# Designing a minibinder against a DUF4142 domain-containing protein

The target, a DUF4142 domain-containing protein from Pseudomonadota: MLNEGPQTPKPEEFAASMAESDGYELAAAQTGLAQSRHPQVRAFAQRMLTEHENSARTLRDAAKAAGLKPPNAHVGGDQSRFLASLQSLRGAEFDNEYGRQQMLALTSALTMARGYAAKGSDENLRRFAASSARIIDGHLQMARQLQQSLK

The starting design, a 68-residue minibinder: MYTREDVEMALFFFATYYREVDSSDFNEDPVISYPDDDTAVAEFESLDGRRYRFTLSEDSVSLERLDR

In silico complex, binder last:
């Protein structure tokens, strides 16, 4: 559950944050499909690619309905550093770091989506956030299972 | 148990959520504590002097602004 934070983001800020989350997940999944030979890592990455492509499209529709300029999925500054770290790795080192990043990224994204679904000011983005939270929760459960299989 | 790097990474993924905490504004050396094996807490000050407590657990993160 999201604890009381400083302030619930404005609709534009939430949309931008979700676009960065989608951008990171897409890039990380693409890297996993390019660099991993582990069947379970590849299966996870493929699902992440498909579902975050859909999220990026749905986010644009929700932002438009909210009267905002639809954001493009993209990678933010610190996320670029994390992706570079992934891209530098191969084999089991890649697989382990990908799983680690997924656990941390999805936990943060889930908290963000749940927070906006509960307290966001725009109804269109709140519906997007609620739907996204359910999907991200499923991704987090799969990431936990993946991490266990990588032991 | 989470490493300092895990906590910082989770915080950076979360920071865009509130927008008032920018990764470029983080103190380079947050004070990290471990209330239990599955929880890490980072207390830090942003460059503009605001103090924060970030909590990382297996199923959630949280960020609190600490007022004095």
């Amino acid at each position: 559950m999201l604890n009381e934070g400083p302030q619930t983001p404005k609709p534009e800020e939430f949309a931008a944050s979700m676009a960065e989350s989608d951008g990171y997940e897409l890039a990380a999944a693409q890297t996993g499909l390019a660099q991993s030979r582990h069947p379970q890592v590849r299966a996870f990455a493929q699902r992440m690619l498909t579902e975050h492509e859909n999220s990026a499209r749905t986010l644009r529709d929700a932002a438009k309905a909210a009267g905002l300029k639809p954001p493009n999925a993209h990678v933010g500054g610190d996320q670029s550093r994390f992706l570079a770290s992934l891209q530098s790795l191969r084999g089991a080192e890649f697989d382990n770091e990908y799983g680690r990043q997924q656990m941390l990224a999805l936990t943060s994204a889930l908290t963000m989506a749940r927070g906006y679904a509960a307290k966001g000011s725009d109804e269109n983005l709140r519906r997007f956030a609620a739907s996204s939270a359910r999907i991200i929760d499923g991704h987090l459960q799969m990431a936990r299972q993946l991490q266990q299989s990588l032991k | 148990m989470y490493t300092r790097e895990d906590v910082e990474m989770a915080l950076f993924f979360f920071a865009t959520y509130y927008r008032e905490v920018d990764s470029s504004d983080f103190n380079e050396d947050p004070v990290i504590s471990y209330p239990d094996d599955d929880t890490a807490v980072a207390e830090f000050e942003s460059l503009d002097g605001r103090r924060y407590r970030f909590t990382l657990s297996e199923d959630s993160v949280s960020l609190e602004r600490l007022d004095r």

The site is a largely helical surface of the target, with an N-terminal loop alongside. The binder's first helix lays Met9, Phe12 and Phe13 over a patch that includes target Phe82 and Leu104, while binder Asp6 forms a salt bridge with target Arg100. The binder loop after that helix reaches target Pro6, and two binder strands meet target Leu104, Ser108 and Thr111.

Every structure and binding effect described here is computed rather than measured. Each mutant is compared with the baseline, the best design up to that point. Changes always refer to the binder.

## 1. Phe14His

Phe14His is predicted to leave binding about the same, so it is not kept. In this model the helix residue only grazes target Ser108, whether it is phenylalanine or histidine. With so little of the ring engaged, making it more polar probably costs little.

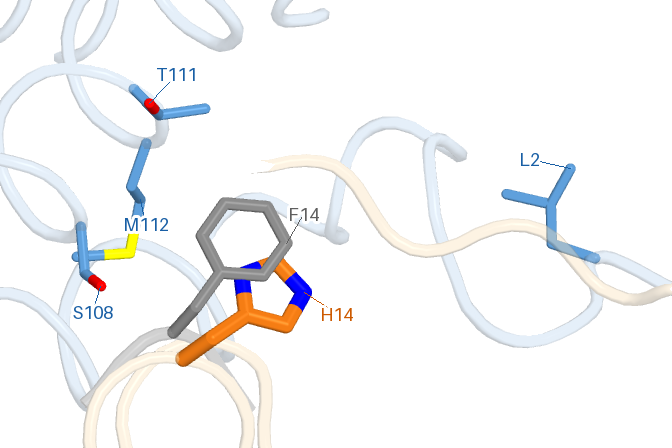
Phe14His near target Ser108, Thr111 and Met112, with the old side chain gray, the new one orange and target residues blue. These views use one predicted model apiece and draw its polar contacts as dashes; the description keeps to bonds found in a majority of the models.

## 2. Ser62Thr

Predicted binding hardly moves with Ser62Thr, and serine stays. Threonine generally suits a strand, but neither residue makes lasting contact with the target from here, so the added methyl has no evident partner.

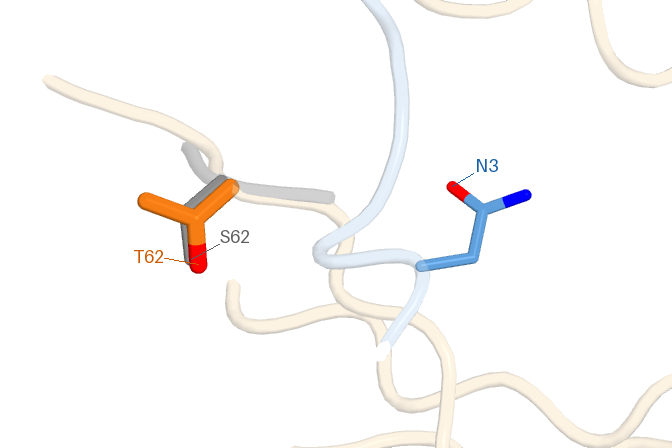
Ser62Thr, shown with target Asn3.

## 3. Phe13Met

Phe13Met is predicted to weaken binding and is dropped. From the helix, phenylalanine contacts target Tyr24, Gln79, Phe82, Leu104 and Ala105. Methionine keeps all but Leu104, and binder Met9 loses its contact with target Arg100. A flexible chain probably fills this partly aromatic pocket less well than a broad, rigid ring.

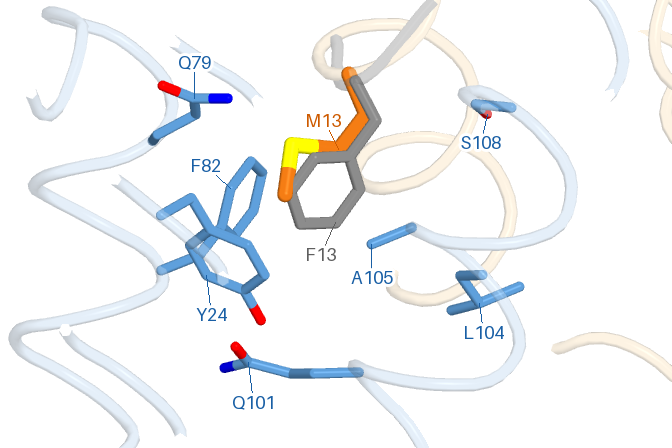
Phe13Met among target Tyr24, Gln79, Phe82, Leu104 and Ala105.

## 4. Glu5Arg

The Glu5Arg mutant is predicted to bind about as tightly as the baseline and is set aside. Near the start of the helix, glutamate only brushes target Arg100, whereas arginine forms a salt bridge with target Glu97. Such exposed pairs compete with water, which may explain the lack of gain.

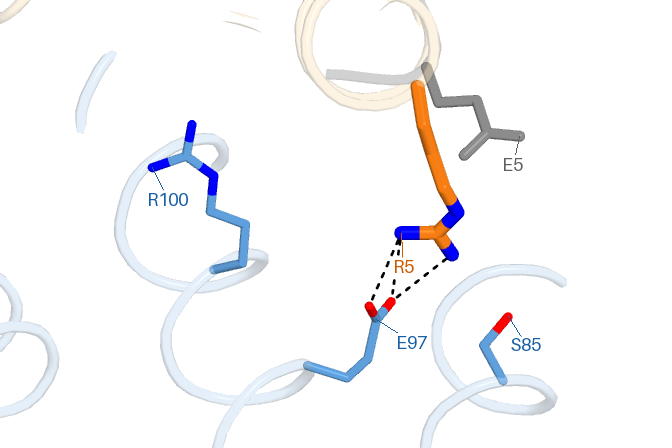
Glu5Arg beside target Glu97 and Arg100.

## 5. Thr16Gln

Thr16Gln is predicted to strengthen binding and becomes the baseline. Threonine, late in the helix, makes only glancing contact with target Ser17 and Glu20. Glutamine packs against and hydrogen-bonds to target Glu20 and Gln79, and also bonds to the backbone of target Gly76 and Asp78.

Its longer reach and neutral amide, able to both donate and accept hydrogen bonds, seem to suit this polar, acidic edge. Elsewhere, binder Tyr17 gains a hydrogen bond to target Gln79, and binder Glu58 a salt bridge with target Arg144.

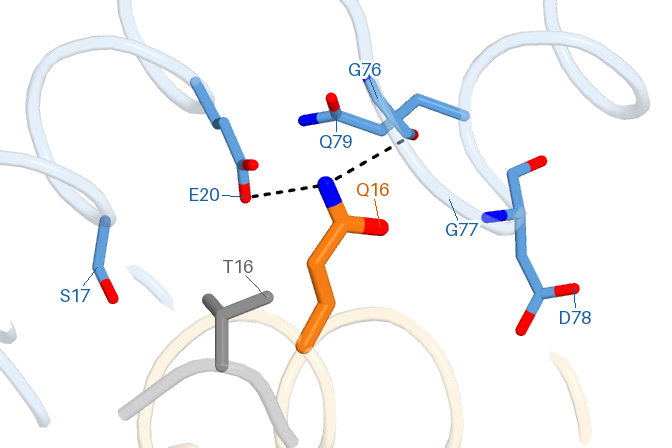
Thr16Gln with target Glu20, Gly76, Asp78 and Gln79.

## 6. Tyr18Ile/Arg19His/Ser57Glu

Together, Tyr18Ile/Arg19His/Ser57Glu have little predicted effect and are not adopted. In the loop, Tyr18 touches target Pro6, Pro9 and Met112 and hydrogen-bonds to the target Thr111 backbone; isoleucine retains only Pro6. His19 trades a salt bridge with target Glu20 for packing against target Glu13, while strand position 57 stays marginal. New packing by binder Phe12, Phe13 and Phe14 may offset the losses.

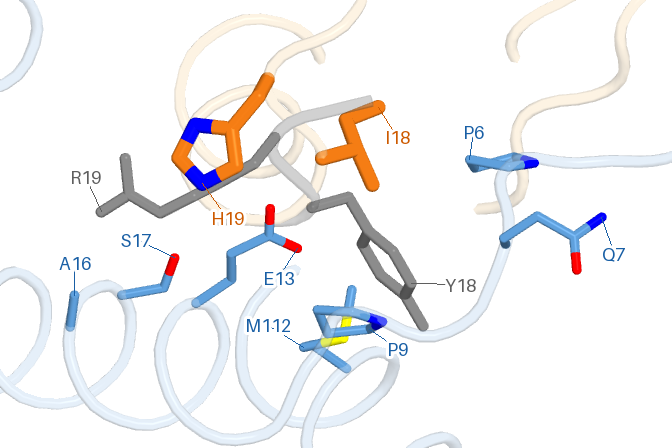
Tyr18Ile and Arg19His near target Pro6, Pro9, Glu13 and Met112.

## 7. Asp59Arg

Reversing a loop charge with Asp59Arg makes no clear difference to predicted binding, and aspartate remains. It has only faint contacts in this baseline. Arginine forms a salt bridge with target Asp137 but also approaches the positive target Arg114, so attraction and repulsion may cancel.

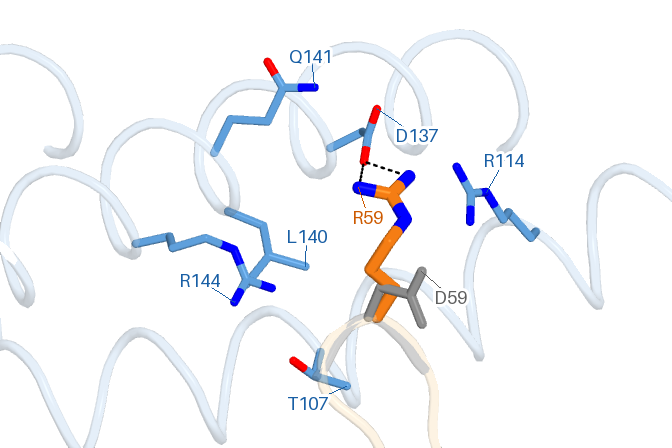
Asp59Arg with target Arg114, Asp137 and Arg144.

## 8. Phe13Asn/Glu58Asn/Asp59Gly

Phe13Asn/Glu58Asn/Asp59Gly is predicted to bind far more weakly and is discarded. The small, polar Asn13 scarcely reaches the pocket where phenylalanine packed against target Tyr24, Phe82 and Ala105. Asn58 loses both a salt bridge and a backbone hydrogen bond to target Arg144, although Gly59 gains a backbone bond to target Thr107. An underfilled pocket would agree with Phe13Met, but the loop changes could also contribute.

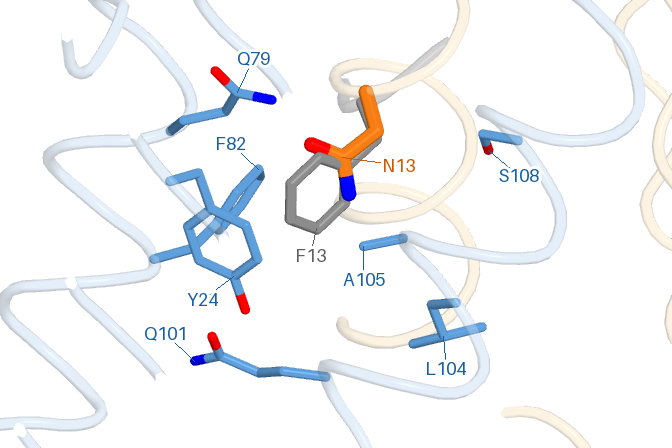
Phe13Asn among target Tyr24, Phe82, Leu104 and Ala105.

## 9. Tyr52Trp

With Tyr52Trp, predicted binding is essentially unchanged, so the baseline stands. Neither ring at this strand position holds a contact with the target, and the larger indole appears to bury no extra target surface.

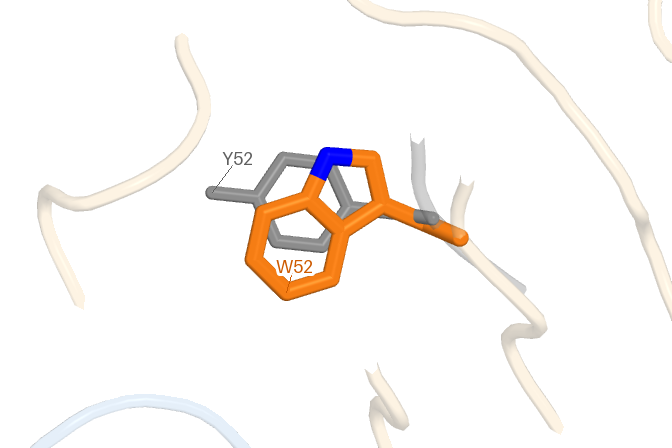
Tyr52Trp, with no target residue near enough to be drawn.

## 10. Met9Glu/Phe12Trp/Glu64Met

The changes Met9Glu/Phe12Trp/Glu64Met are predicted to weaken binding sharply and are rejected. Met9 lies against target Phe82, Arg100, Gln101 and Leu104. Glutamate keeps Phe82 and pairs with Arg100, but loses the other two and sits near the negative target Glu97. Trp12 keeps target Phe82 but not Asp78. On a strand, Met64 touches target Asn3 and removes a like-charge approach to target Glu4.

Placing a charge on the hydrophobic patch is a plausible cause, though Met9Glu is not tested alone.

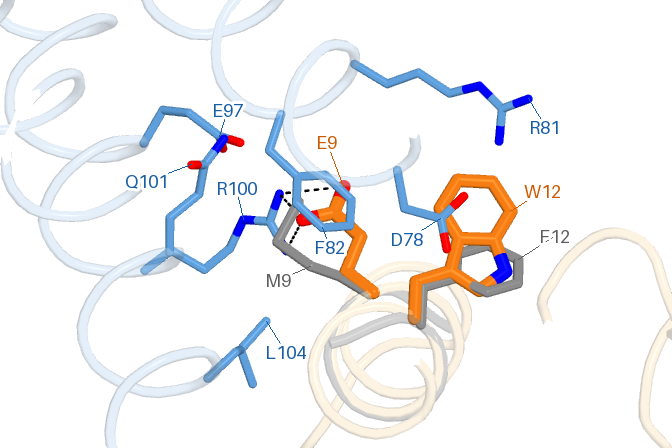
Met9Glu and Phe12Trp around target Asp78, Phe82, Glu97, Arg100 and Leu104.

## 11. Asp22Arg/Phe26Tyr/Tyr52Trp

Asp22Arg/Phe26Tyr/Tyr52Trp is predicted to bind more tightly, and all three changes join the baseline. None of the replaced residues had a stable target contact. Now Arg22 reaches from its loop to form a salt bridge with target Glu20, and Trp52 rests against target Pro6, a favorable pairing of aromatic and proline rings. Tyr26 remains out of contact.

Binder Phe14 gains packing against target Ser108 and Thr111, while binder Gln16 gives up its hydrogen bond to target Glu20. Because Tyr52Trp alone was neutral, the gain seems to need at least one of its companions.

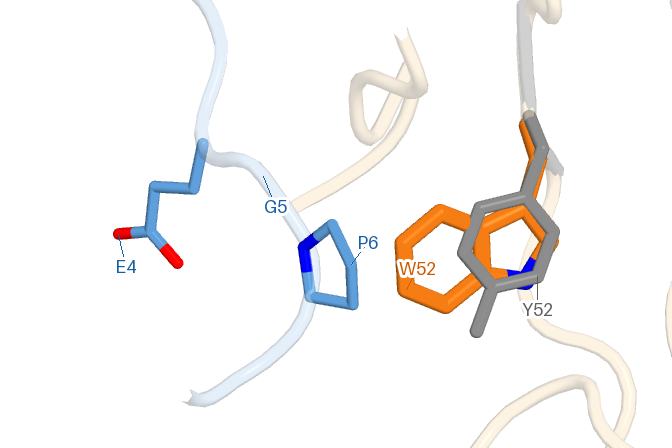
Tyr52Trp beside target Glu4, Gly5 and Pro6.

## 12. Asp6Asn/Arg19His/Leu56Phe

Predicted binding weakens greatly with Asp6Asn/Arg19His/Leu56Phe, which is not kept. The neutral Asn6 loses the salt bridge to target Arg100. His19 removes a like-charge approach to target Lys10 but finds no partner, and Phe56 contacts target Leu104 as leucine did. Binder Ala10 loses its hold on target Leu104 and Ser108, suggesting that the lost charge or the bulkier strand residue unsettles the helix.

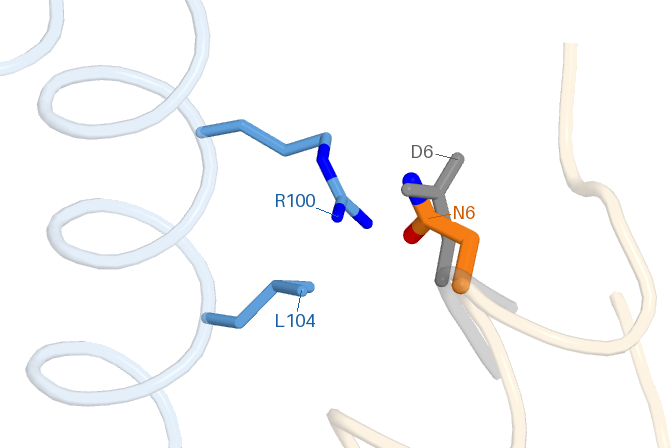
Asp6Asn next to target Arg100 and Leu104.

## 13. Ala10Leu/Phe12Arg/Ser24Leu

Ala10Leu/Phe12Arg/Ser24Leu is predicted to weaken binding, leaving the baseline in place. Leu10 adds packing against target Thr107 and Ser108 but loses alanine's backbone hydrogen bond to Ser108. Arg12 still touches target Phe82 and pairs with target Asp78, at the price of approaching the positive target Arg81. Leu24, in a loop, makes no lasting contact. Crowding at position 10 or mixed charges at 12 could outweigh the added contacts.

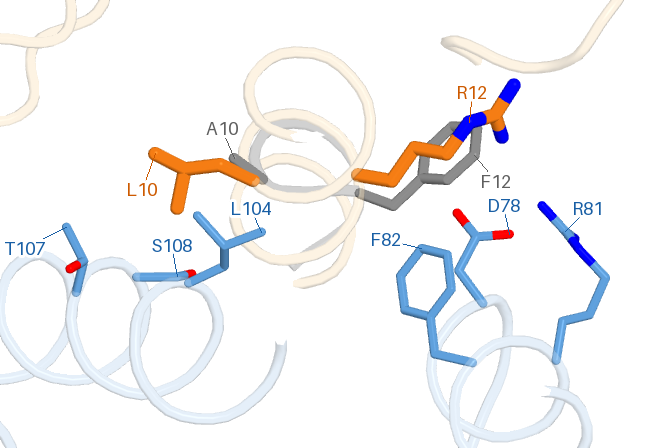
Phe12Arg and Ala10Leu with target Asp78, Arg81, Phe82, Leu104 and Ser108.

## 14. Asp6Asn/Trp52Leu/Asp59Ser

The Asp6Asn/Trp52Leu/Asp59Ser mutant is predicted to bind much more weakly and is dropped. In the baseline, Asp6 pairs with target Arg100, Asp59 pairs with target Arg144, and Trp52 rests on target Pro6. The mutant cannot be placed reliably on the target, so its contacts are unknown. Removing two charges and a ring may loosen several anchors at once.

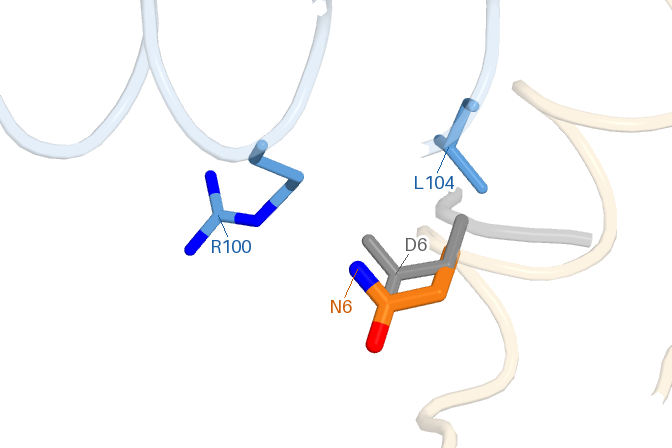
Asp6Asn, shown with target Arg100 and Leu104.

## 15. Phe12Asp/Phe14Glu/Gln16Glu

Phe12Asp/Phe14Glu/Gln16Glu is predicted to weaken binding and is not carried forward. Asp12 pairs with target Arg81 but sits near target Asp78. Glu14 exchanges packing against target Ser108, Thr111 and Met112 for a hydrogen bond to Ser108. Glu16 bonds to the target Asp78 backbone, yet lies close to the negative charges of that residue and target Glu20. Repulsion and the loss of two rings probably outweigh the new polar bonds.

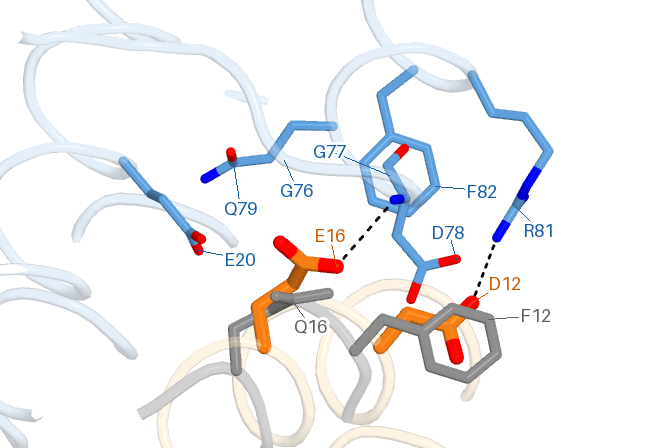
Gln16Glu and Phe12Asp near target Glu20, Asp78, Arg81 and Phe82.

## 16. Leu63Glu/Glu64Asp/Arg65Met

Changing three consecutive strand residues, Leu63Glu/Glu64Asp/Arg65Met, is predicted to weaken binding severely, and the originals stay. Glu63 still touches target Pro6 but puts a charge against its nonpolar ring. The shorter Asp64 loses the hydrogen bond and packing with target Asn3, and Met65 lacks the backbone pairing that Arg65 made with target Glu4. The strand appears to lose much of its grip on the target's N-terminal loop.

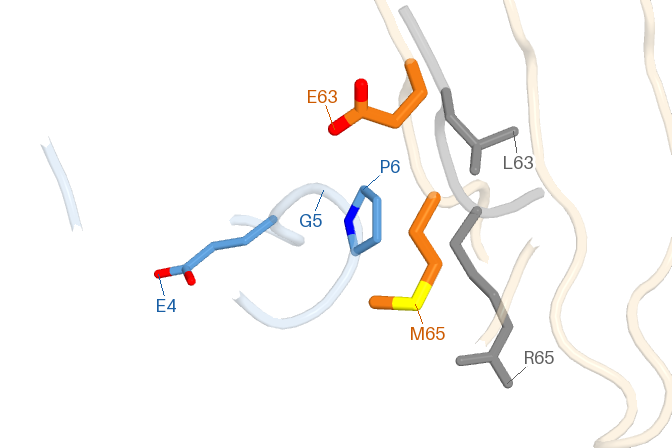
Arg65Met and Leu63Glu along target Glu4, Gly5 and Pro6.

## 17. Phe12Tyr/Gln16Pro/Tyr18Met

Far weaker binding is predicted for Phe12Tyr/Gln16Pro/Tyr18Met, so it is discarded. Tyr12 preserves the contacts with target Asp78 and Phe82. Pro16 packs against target Ser17 and Met112, which glutamine did not, but proline lacks a backbone NH and may distort the helix. Met18 loses tyrosine's packing against target Pro6, Pro9 and Met112. Binder Arg22 also parts from target Glu20, consistent with a displaced loop.

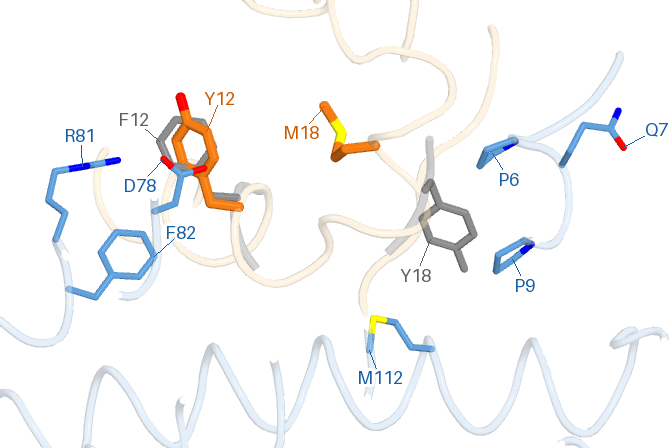
Phe12Tyr and Tyr18Met with target Pro6, Pro9, Asp78, Phe82 and Met112.

## 18. Phe14Lys/Asp59Gly/Leu66Ile

Phe14Lys/Asp59Gly/Leu66Ile is predicted to bind much more weakly and is rejected. Lys14 hydrogen-bonds to target Ser108 and Thr111 but loses the ring's packing against them and target Met112. Gly59 gives up the salt bridge with target Arg144, while position 66 only skims target Asn3 either way. Phe14 and Asp59 are more engaged here than when their single changes were neutral, so either loss could matter.

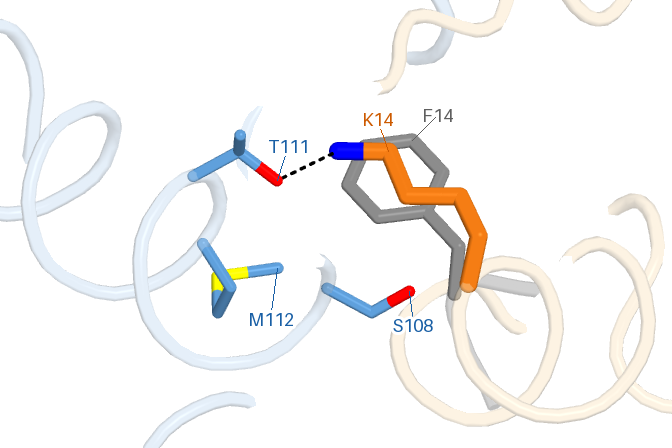
Phe14Lys facing target Ser108, Thr111 and Met112.

## The resulting design

The best design overall carries Thr16Gln/Asp22Arg/Phe26Tyr/Tyr52Trp: MYTREDVEMALFFFAQYYREVRSSDYNEDPVISYPDDDTAVAEFESLDGRRWRFTLSEDSVSLERLDR

It is predicted to bind far more tightly than the starting design, and its interface is modelled with confidence. Gln16 makes only light contact in this model, so its earlier hydrogen bonds do not explain the final result.

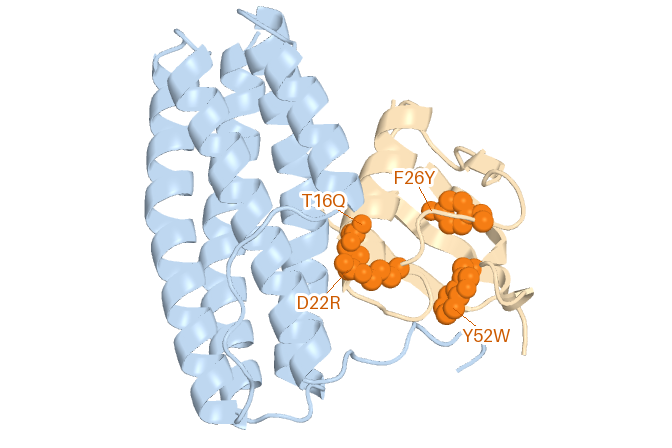
The final complex, with the target pale blue, the binder pale orange and side chains that differ from the start as orange spheres.

## What the predictions favor

The predictions favor a hydrophobic helix face over target Tyr24, Phe82, Leu104 and Ala105. Phenylalanine at binder position 13 has the most direct support. Evidence from combined changes also favors Met9, a small residue at 10, and rings at 12 and 14, with Phe14 covering target Met112. Binder Tyr17 adds packing there and a hydrogen bond to target Ser21.

Around this core, the favored design offers acidic residues at 5 and 6 to target Arg100 and at 59 to target Arg144, although the charge at 5 and 59 could be reversed in earlier baselines with little effect. Near target Glu20, it has neutral glutamine at 16 and arginine at 22. Binder Tyr18, Trp52 and Leu63 give target Pro6 nonpolar partners, while Glu64 and the Arg65 backbone hold target Asn3 and Glu4.

The predictions argue against putting charges on the helix's hydrophobic face, proline at 16, neutralizing Asp6 and disrupting strand positions 63 to 65, though each is seen only alongside other changes. A new salt bridge promises little by itself, especially where a like charge lies next to its partner.